Side-chain preferences of a minibinder against a FeoA-like domain

A phenylalanine at the very beginning of the target chain, just after the opening methionine, marks one end of the site studied here. The target is a ferrous iron transporter FeoA-like domain-containing protein from Nostocales, and the binder is a 94-residue minibinder. All structures and outcomes come from computational predictions assessed at the interface, not from measurement.

Target sequence: MFTNFTVMGCSLELLKSGECGIVTFCQTQDETIRKKLISMGIKTGNTITVEQQFPTFIIKCGSLSMTINRQIARAIYVRVIDG

Starting binder sequence: SKLLEEFLEEFKNNPNKPLIFDHLVKGLQFDGKSPEAEKVTIFLELKNGIIKSTIFLKDKEGRLMEVEFTVKPKDFDDVVEYLLERFKNAEIIQ

Computed backbone of the complex, before any changes:
């Protein structure tokens, strides 16, 4: 009898609407993306909920909703939490 | 794949020794929701009487995913069957 697997973490880009996670790290080689992440205040320990993944990512971080592109979402790694 | 079969058999024969399988791959899609992986890391350990399989996937776009299986030792063959099925069309690059 097969047991279920659990997604423990992933790039934010792979989360679906209604899913949330806690930022564990951000990784990018693109300086523009790095500066954008800093300006948005996204850092380790923040909780992010994905409100919409298509046509653009809309996320909630704290009380703020913000639109990000997929390249930004790809740079953010989260630990998945129960929604 | 013969490498994956040997890895899983080694753990089955000595589950008190944690093992890591870390390889580039082609054609691996772990489930229908994950992107096609280009790198896979499988970590197996026996902890508190439970086998824990931690699997880390990276695709060519740089997206990452970490999944976990936990099973009782008597059910480890279910994990073996699952992994061999997922890897049946994949090429392990050595």
């Amino acid at each position: 009898m097969f047991t279920n697997f659990t997604v423990m973490g992933c790039s934010l880009e792979l989360l679906k609407s209604g899913e949330c996670g806690i930022v564990t790290f951000c990784q990018t080689q693109d300086e523009t993306i790095r500066k954008k992440l800093i300006s948005m205040g996204i850092k380790t320990g923040n909780t992010i909920t994905v409100e919409q993944q298509f046509p653009t990512f809309i996320i909630k971080c704290g009380s703020l909703s913000m639109t990000i592109n997929r390249q930004i979402a790809r740079a953010i790694y989260v630990r998945v939490i129960d929604g | 794949s013969k490498l994956l079969e040997e890895f899983l058999e080694e753990f089955k024969n000595n589950p008190n020794k944690p093992l890591i399988f870390d390889h580039l791959v082609k054609g691996l899609q772990f489930d229908g929701k994950s992107p096609e992986a280009e790198k896979v890391t499988i970590f197996l350990e026996l902890k508190n009487g439970i086998i824990k399989s931690t699997i880390f996937l990276k695709d060519k776009e740089g997206r990452l995913m970490e999944v976990e299986f936990t099973v009782k030792p008597k059910d480890f063959d279910d994990v073996v069957e699952y992994l061999l099925e997922r890897f049946k069309n994949a090429e392990i690059i050595q």

The binder's fourth strand pairs with the target, making backbone hydrogen bonds from L64, E66 and E68 to target T6, M8, G9 and S11. At one end, binder F69 and Y82 meet that phenylalanine, F2; at the other, binder E61 and R63 form salt bridges with target R74 and E13. Each step is compared with the parent sequence, the best design up to that point.

In step 1, predicted binding, given R63H and T70Y, drops sharply. Binder R63 lies against target S11, L14 and R74 and pairs with E13, while T70 has no steady partner. The variant cannot be placed reliably. A shorter, mostly neutral histidine may forfeit the salt bridge, though the tyrosine could also contribute.

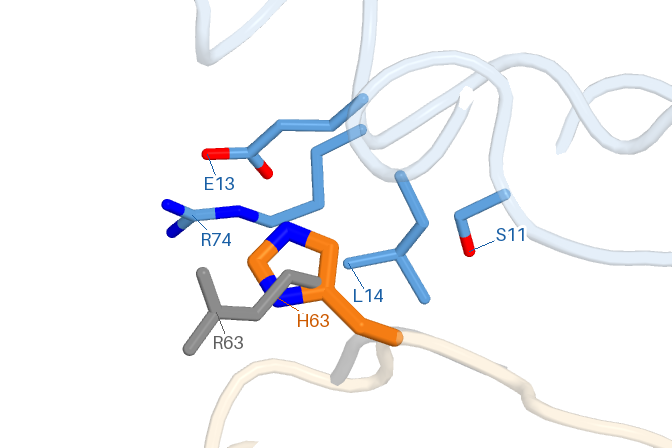
R63H is overlaid on the parent pose near target S11, E13, L14 and R74, with the old side chain gray, the new one orange and target residues blue. In every panel, a dashed line is a polar contact in that particular model; the text counts only contacts that most of the models share.

For step 2, M65W with E68I, the computed binding outlook is strongly negative. Binder M65 rests on target C10 and L14, and E68 on M8. No dependable complex emerges, possibly because a rigid indole cannot fit where flexible methionine does, although the two swaps are not separated.

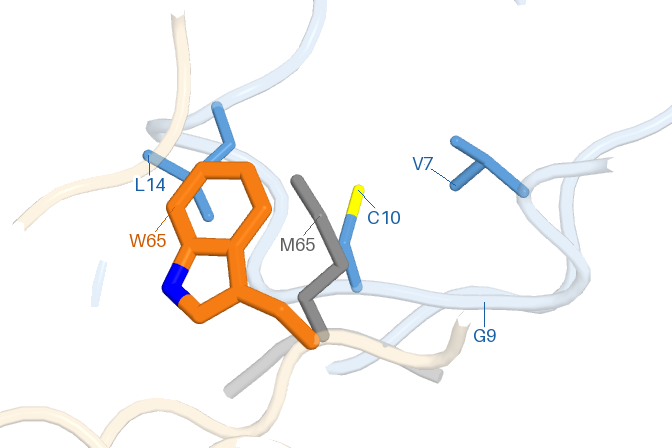
M65W is overlaid on the parent pose beside target V7, G9, C10 and L14.

With E61K and L64S in step 3, the binder is predicted to hold the target far less firmly. Its placement becomes uncertain, but the parent suggests two costs: lysine puts a positive charge beside target R74, and serine removes the hydrophobic bulk that leans on target Y77.

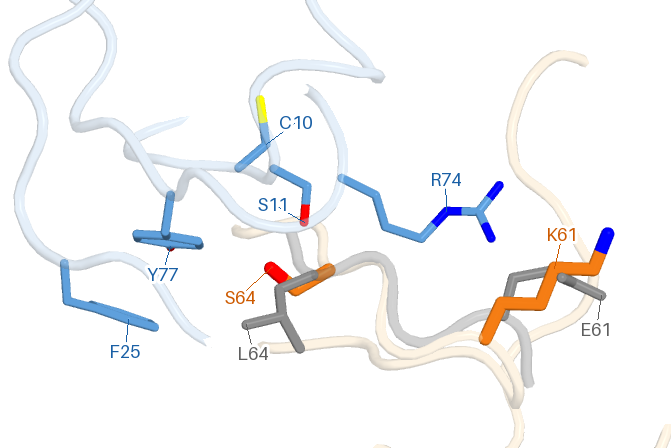
L64S and E61K are overlaid on the parent pose near target S11, R74 and Y77.

Step 4, K33R with V67Y, is a probable large improvement in modelled binding. Binder K33 has no lasting contact, whereas R33 lies along target V7 and K16 and forms a salt bridge with E19. Binder Y67 keeps valine's partners, target F5 and V7, presumably covering them more fully. Binder E66 also gains contact with target G9, and binder D78 with F2. The swaps share the credit, and both enter the parent sequence.

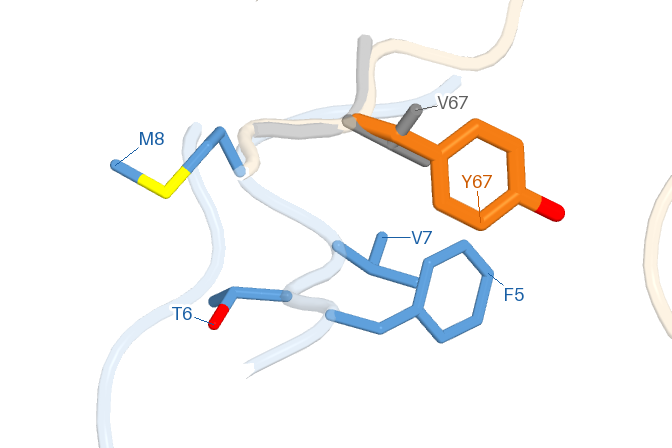
V67Y is shown with target F5, T6, V7 and M8.

In step 5, expected binding, given R33V and F69L, falls steeply, leaving no trustworthy arrangement of the chains. Valine cannot reproduce the salt bridge to target E19, and leucine offers target F2 and F5 no aromatic ring. Either loss could matter.

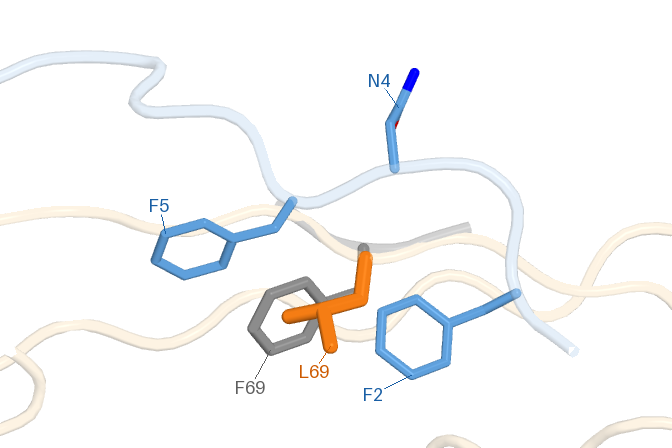
F69L is overlaid on the parent pose beside target F2, N4 and F5.

For E61A and D78A in step 6, the predicted outlook is neutral, and the parent sequence is retained. Binder A61 still touches target R74 without the salt bridge, and A78 only grazes target F2. Neither acidic side chain appears essential.

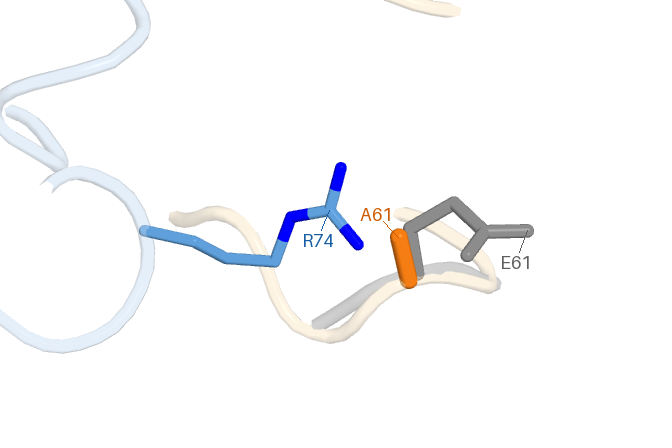
E61A is shown with target R74.

With M65T and Y67S in step 7, the modelled binder holds the target much less firmly and has no well-defined position. In the parent, these two side chains together cover target F5, V7, C10 and L14. Small polar replacements probably leave that hydrophobic surface poorly buried.

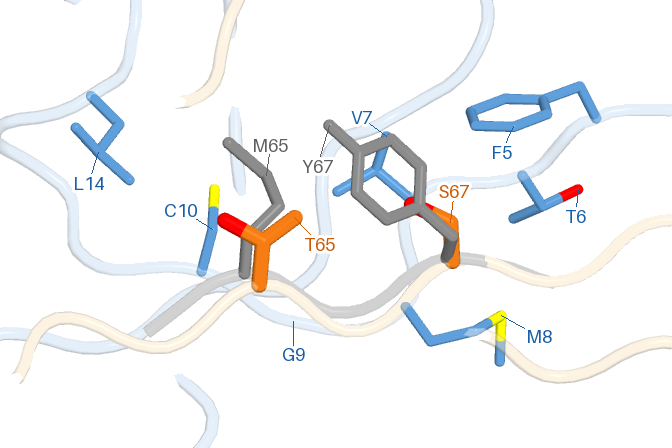
M65T and Y67S are shown with target F5, V7, C10 and L14.

Step 8, R33V with D78N, is a probable severe impairment, and the prediction gives no reliable complex. Since alanine is tolerated at binder position 78 in step 6, suspicion falls mainly on losing arginine's reach to target V7, K16 and E19.

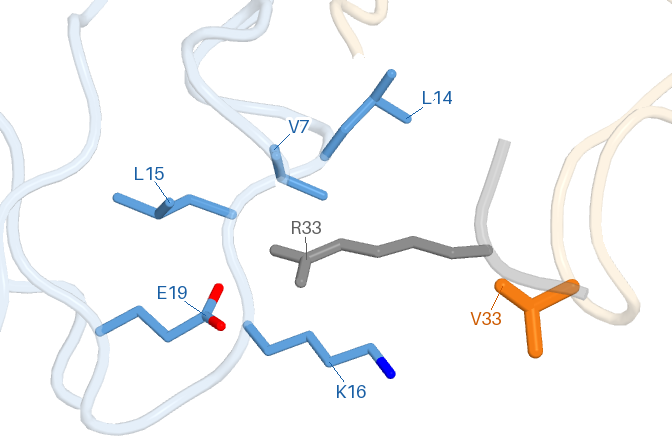
R33V is overlaid on the parent pose near target V7, K16 and E19.

In step 9, computed binding, given L64R and Y67W, drops heavily. The new contacts cannot be read with confidence. Arginine brings a charge to where leucine meets target Y77, and tryptophan may be too large for the space over target F5 and V7.

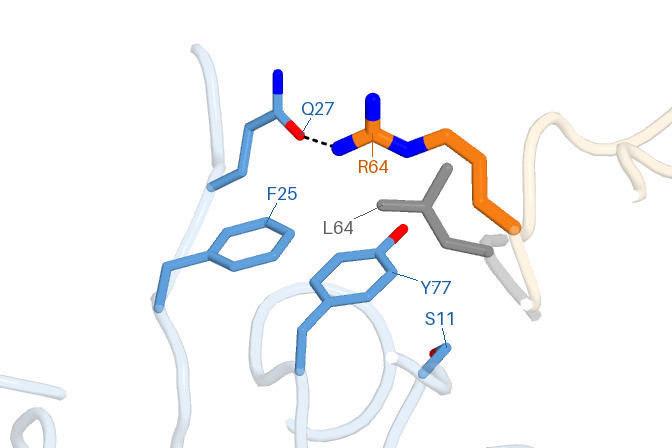
L64R is shown with target S11, F25, Q27 and Y77.

For step 10, L64Y with E66I, the predicted outlook is strongly negative. Binder Y64 contacts target Q27 and Y77 but gives up the backbone hydrogen bonds to S11. Binder I66 keeps its backbone pairing and touches target F25, yet loses glutamate's hydrogen bond to Y77. Binder R33 no longer rests on target V7 and K16, nor binder R63 on E13, which suggests a wider shift of the interface.

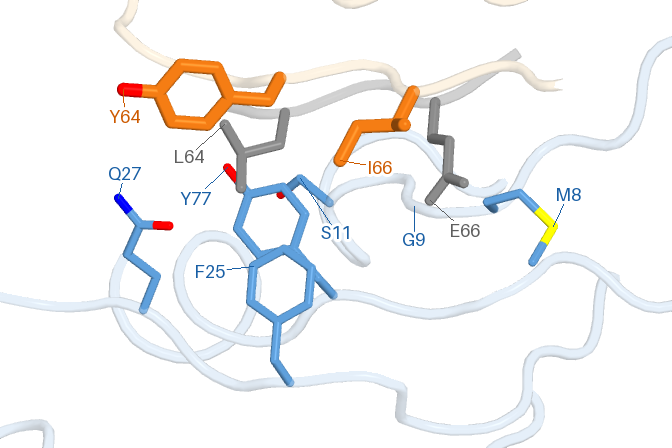
E66I and L64Y are shown with target G9, S11, F25, Q27 and Y77.

With R33H and M65R in step 11, the binder is expected to hold the target far less firmly. Binder H33 keeps none of arginine's contacts, and R65 retains target V7 and C10 but loses L14. Histidine seems too short to reach target E19, and a charge is probably costly on the nonpolar patch.

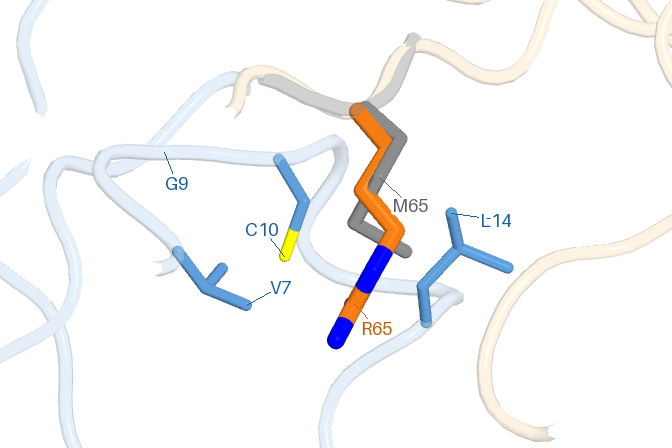
M65R is shown with target V7, G9, C10 and L14.

Step 12, Y67I with F69Y, is a probable impairment of computed binding. Both new residues touch target F5, but I67 loses V7 and Y69 loses F2. Binder R33, E66 and D78 also lose packing against target V7, G9 and F2, respectively. A contact gained between binder R63 and target S11 apparently does not compensate.

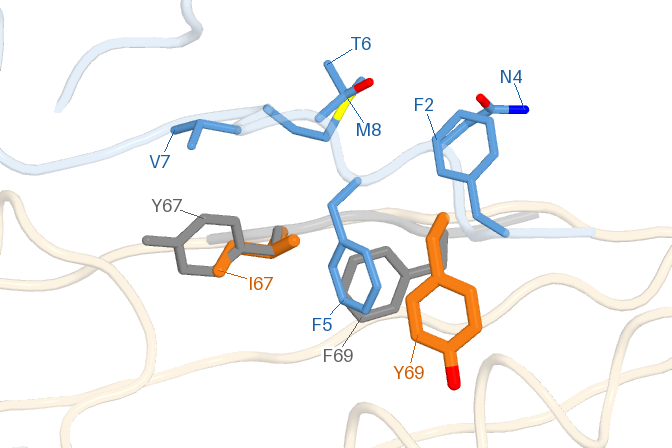
Y67I and F69Y are shown with target F2, F5 and V7.

In step 13, predicted binding, given L64S and E66F, drops sharply, with no convincing placement of the binder. Both original side chains engage target Y77, leucine by packing and glutamate by a hydrogen bond, and neither replacement seems suited to the same role.

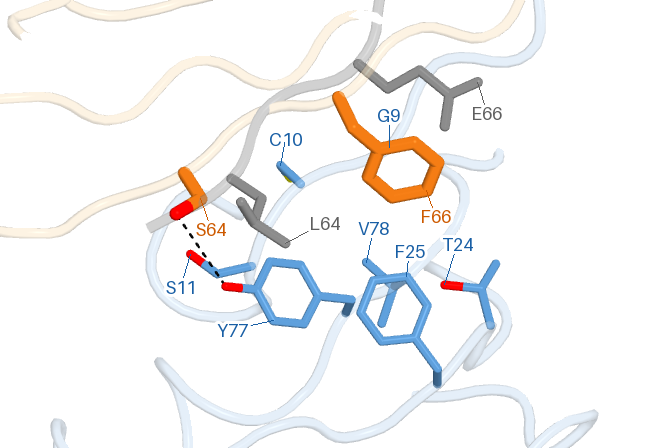
E66F and L64S are shown with target G9, S11, F25 and Y77.

For R33K and L64S in step 14, the modelled outlook is strongly negative. Binder K33 keeps target V7 and the E19 salt bridge but loses K16, while S64 keeps its backbone bonds to target S11 but loses Y77. Strand pairing alone thus seems insufficient, although the lysine may share the blame. That K33 now reaches the target, unlike in the starting design, hints that binder Y67 helps position it.

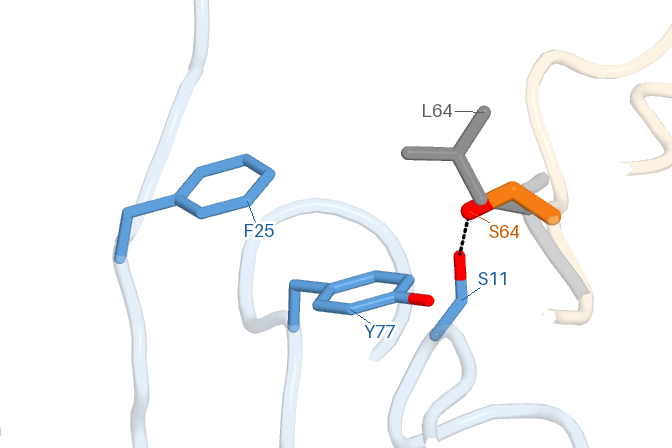
L64S is shown with target S11, F25 and Y77.

With F69K and D78H in step 15, the binder is predicted to hold the target more firmly. Binder K69 preserves the packing against target F2 and F5 and adds hydrogen bonds to T3, including its backbone. Binder H78 touches F2, as aspartate does. Lysine's hydrocarbon stem plausibly stands in for the ring while its amine finds polar partners, though histidine may contribute too. Both swaps enter the parent sequence.

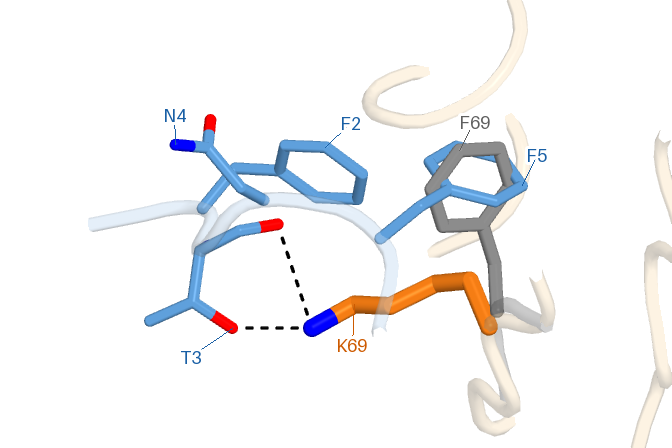
F69K is shown with target F2, T3, N4 and F5.

Step 16, Y67S with H78V, is a probable severe impairment, with no credible complex predicted. Serine removes the ring over target F5 and V7, as in step 7, and valine may also disturb the contact with target F2.

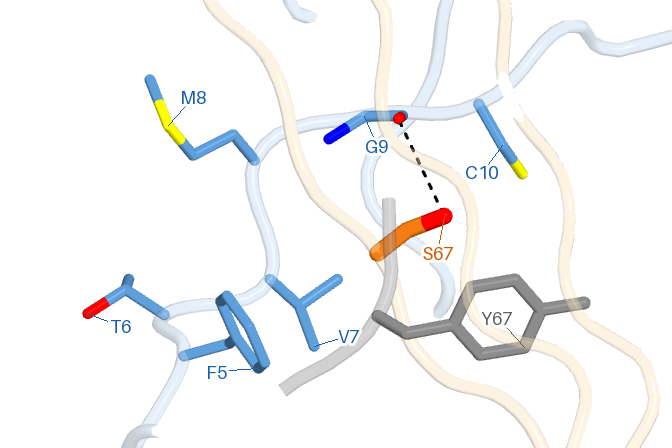
Y67S is shown with target F5, T6, V7 and M8.

The best design overall is that of step 15. It carries K33R, V67Y, F69K and D78H, has a confidently modelled interface, and is predicted to bind far better than the start.

Final binder sequence: SKLLEEFLEEFKNNPNKPLIFDHLVKGLQFDGRSPEAEKVTIFLELKNGIIKSTIFLKDKEGRLMEYEKTVKPKDFDHVVEYLLERFKNAEIIQ

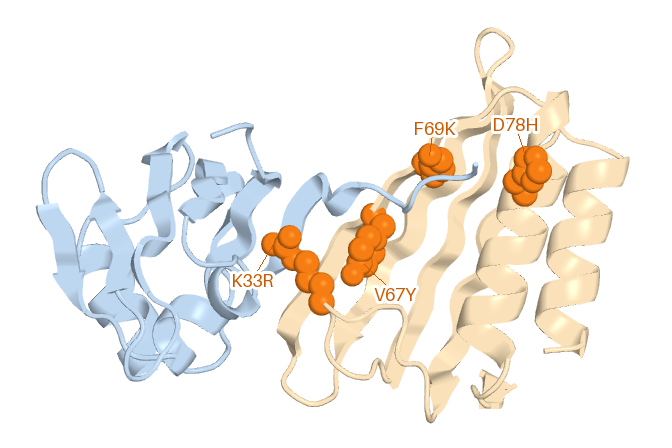
The final complex is shown with the target pale blue, the binder pale orange and the side chains that differ from the start as orange spheres.

The predictions favor a binder strand paired with target T6 to S11 and carrying side chains that cover the neighboring hydrophobic surface. On the binder, that means leucine at 64 against target Y77, a flexible nonpolar methionine at 65 over V7, C10 and L14, and tyrosine at 67 over F5 and V7. Around this core they favor long side chains that both pack and make polar bonds: binder R33 to target E19, R63 to E13, E66 to Y77 and K69 to T3. Binder H78, V79 and Y82 gather around target F2, although positions 61 and 78 appear to tolerate alanine.

Because the swaps come in pairs, individual preferences remain inferences. Taken together, the predictions disfavor shortening binder residues 33 or 63, placing small polar residues at 64, 65 or 67, introducing arginine at 64 or 65, making 66 hydrophobic, and crowding the strand with tyrosine at 64 or tryptophan at 65 or 67.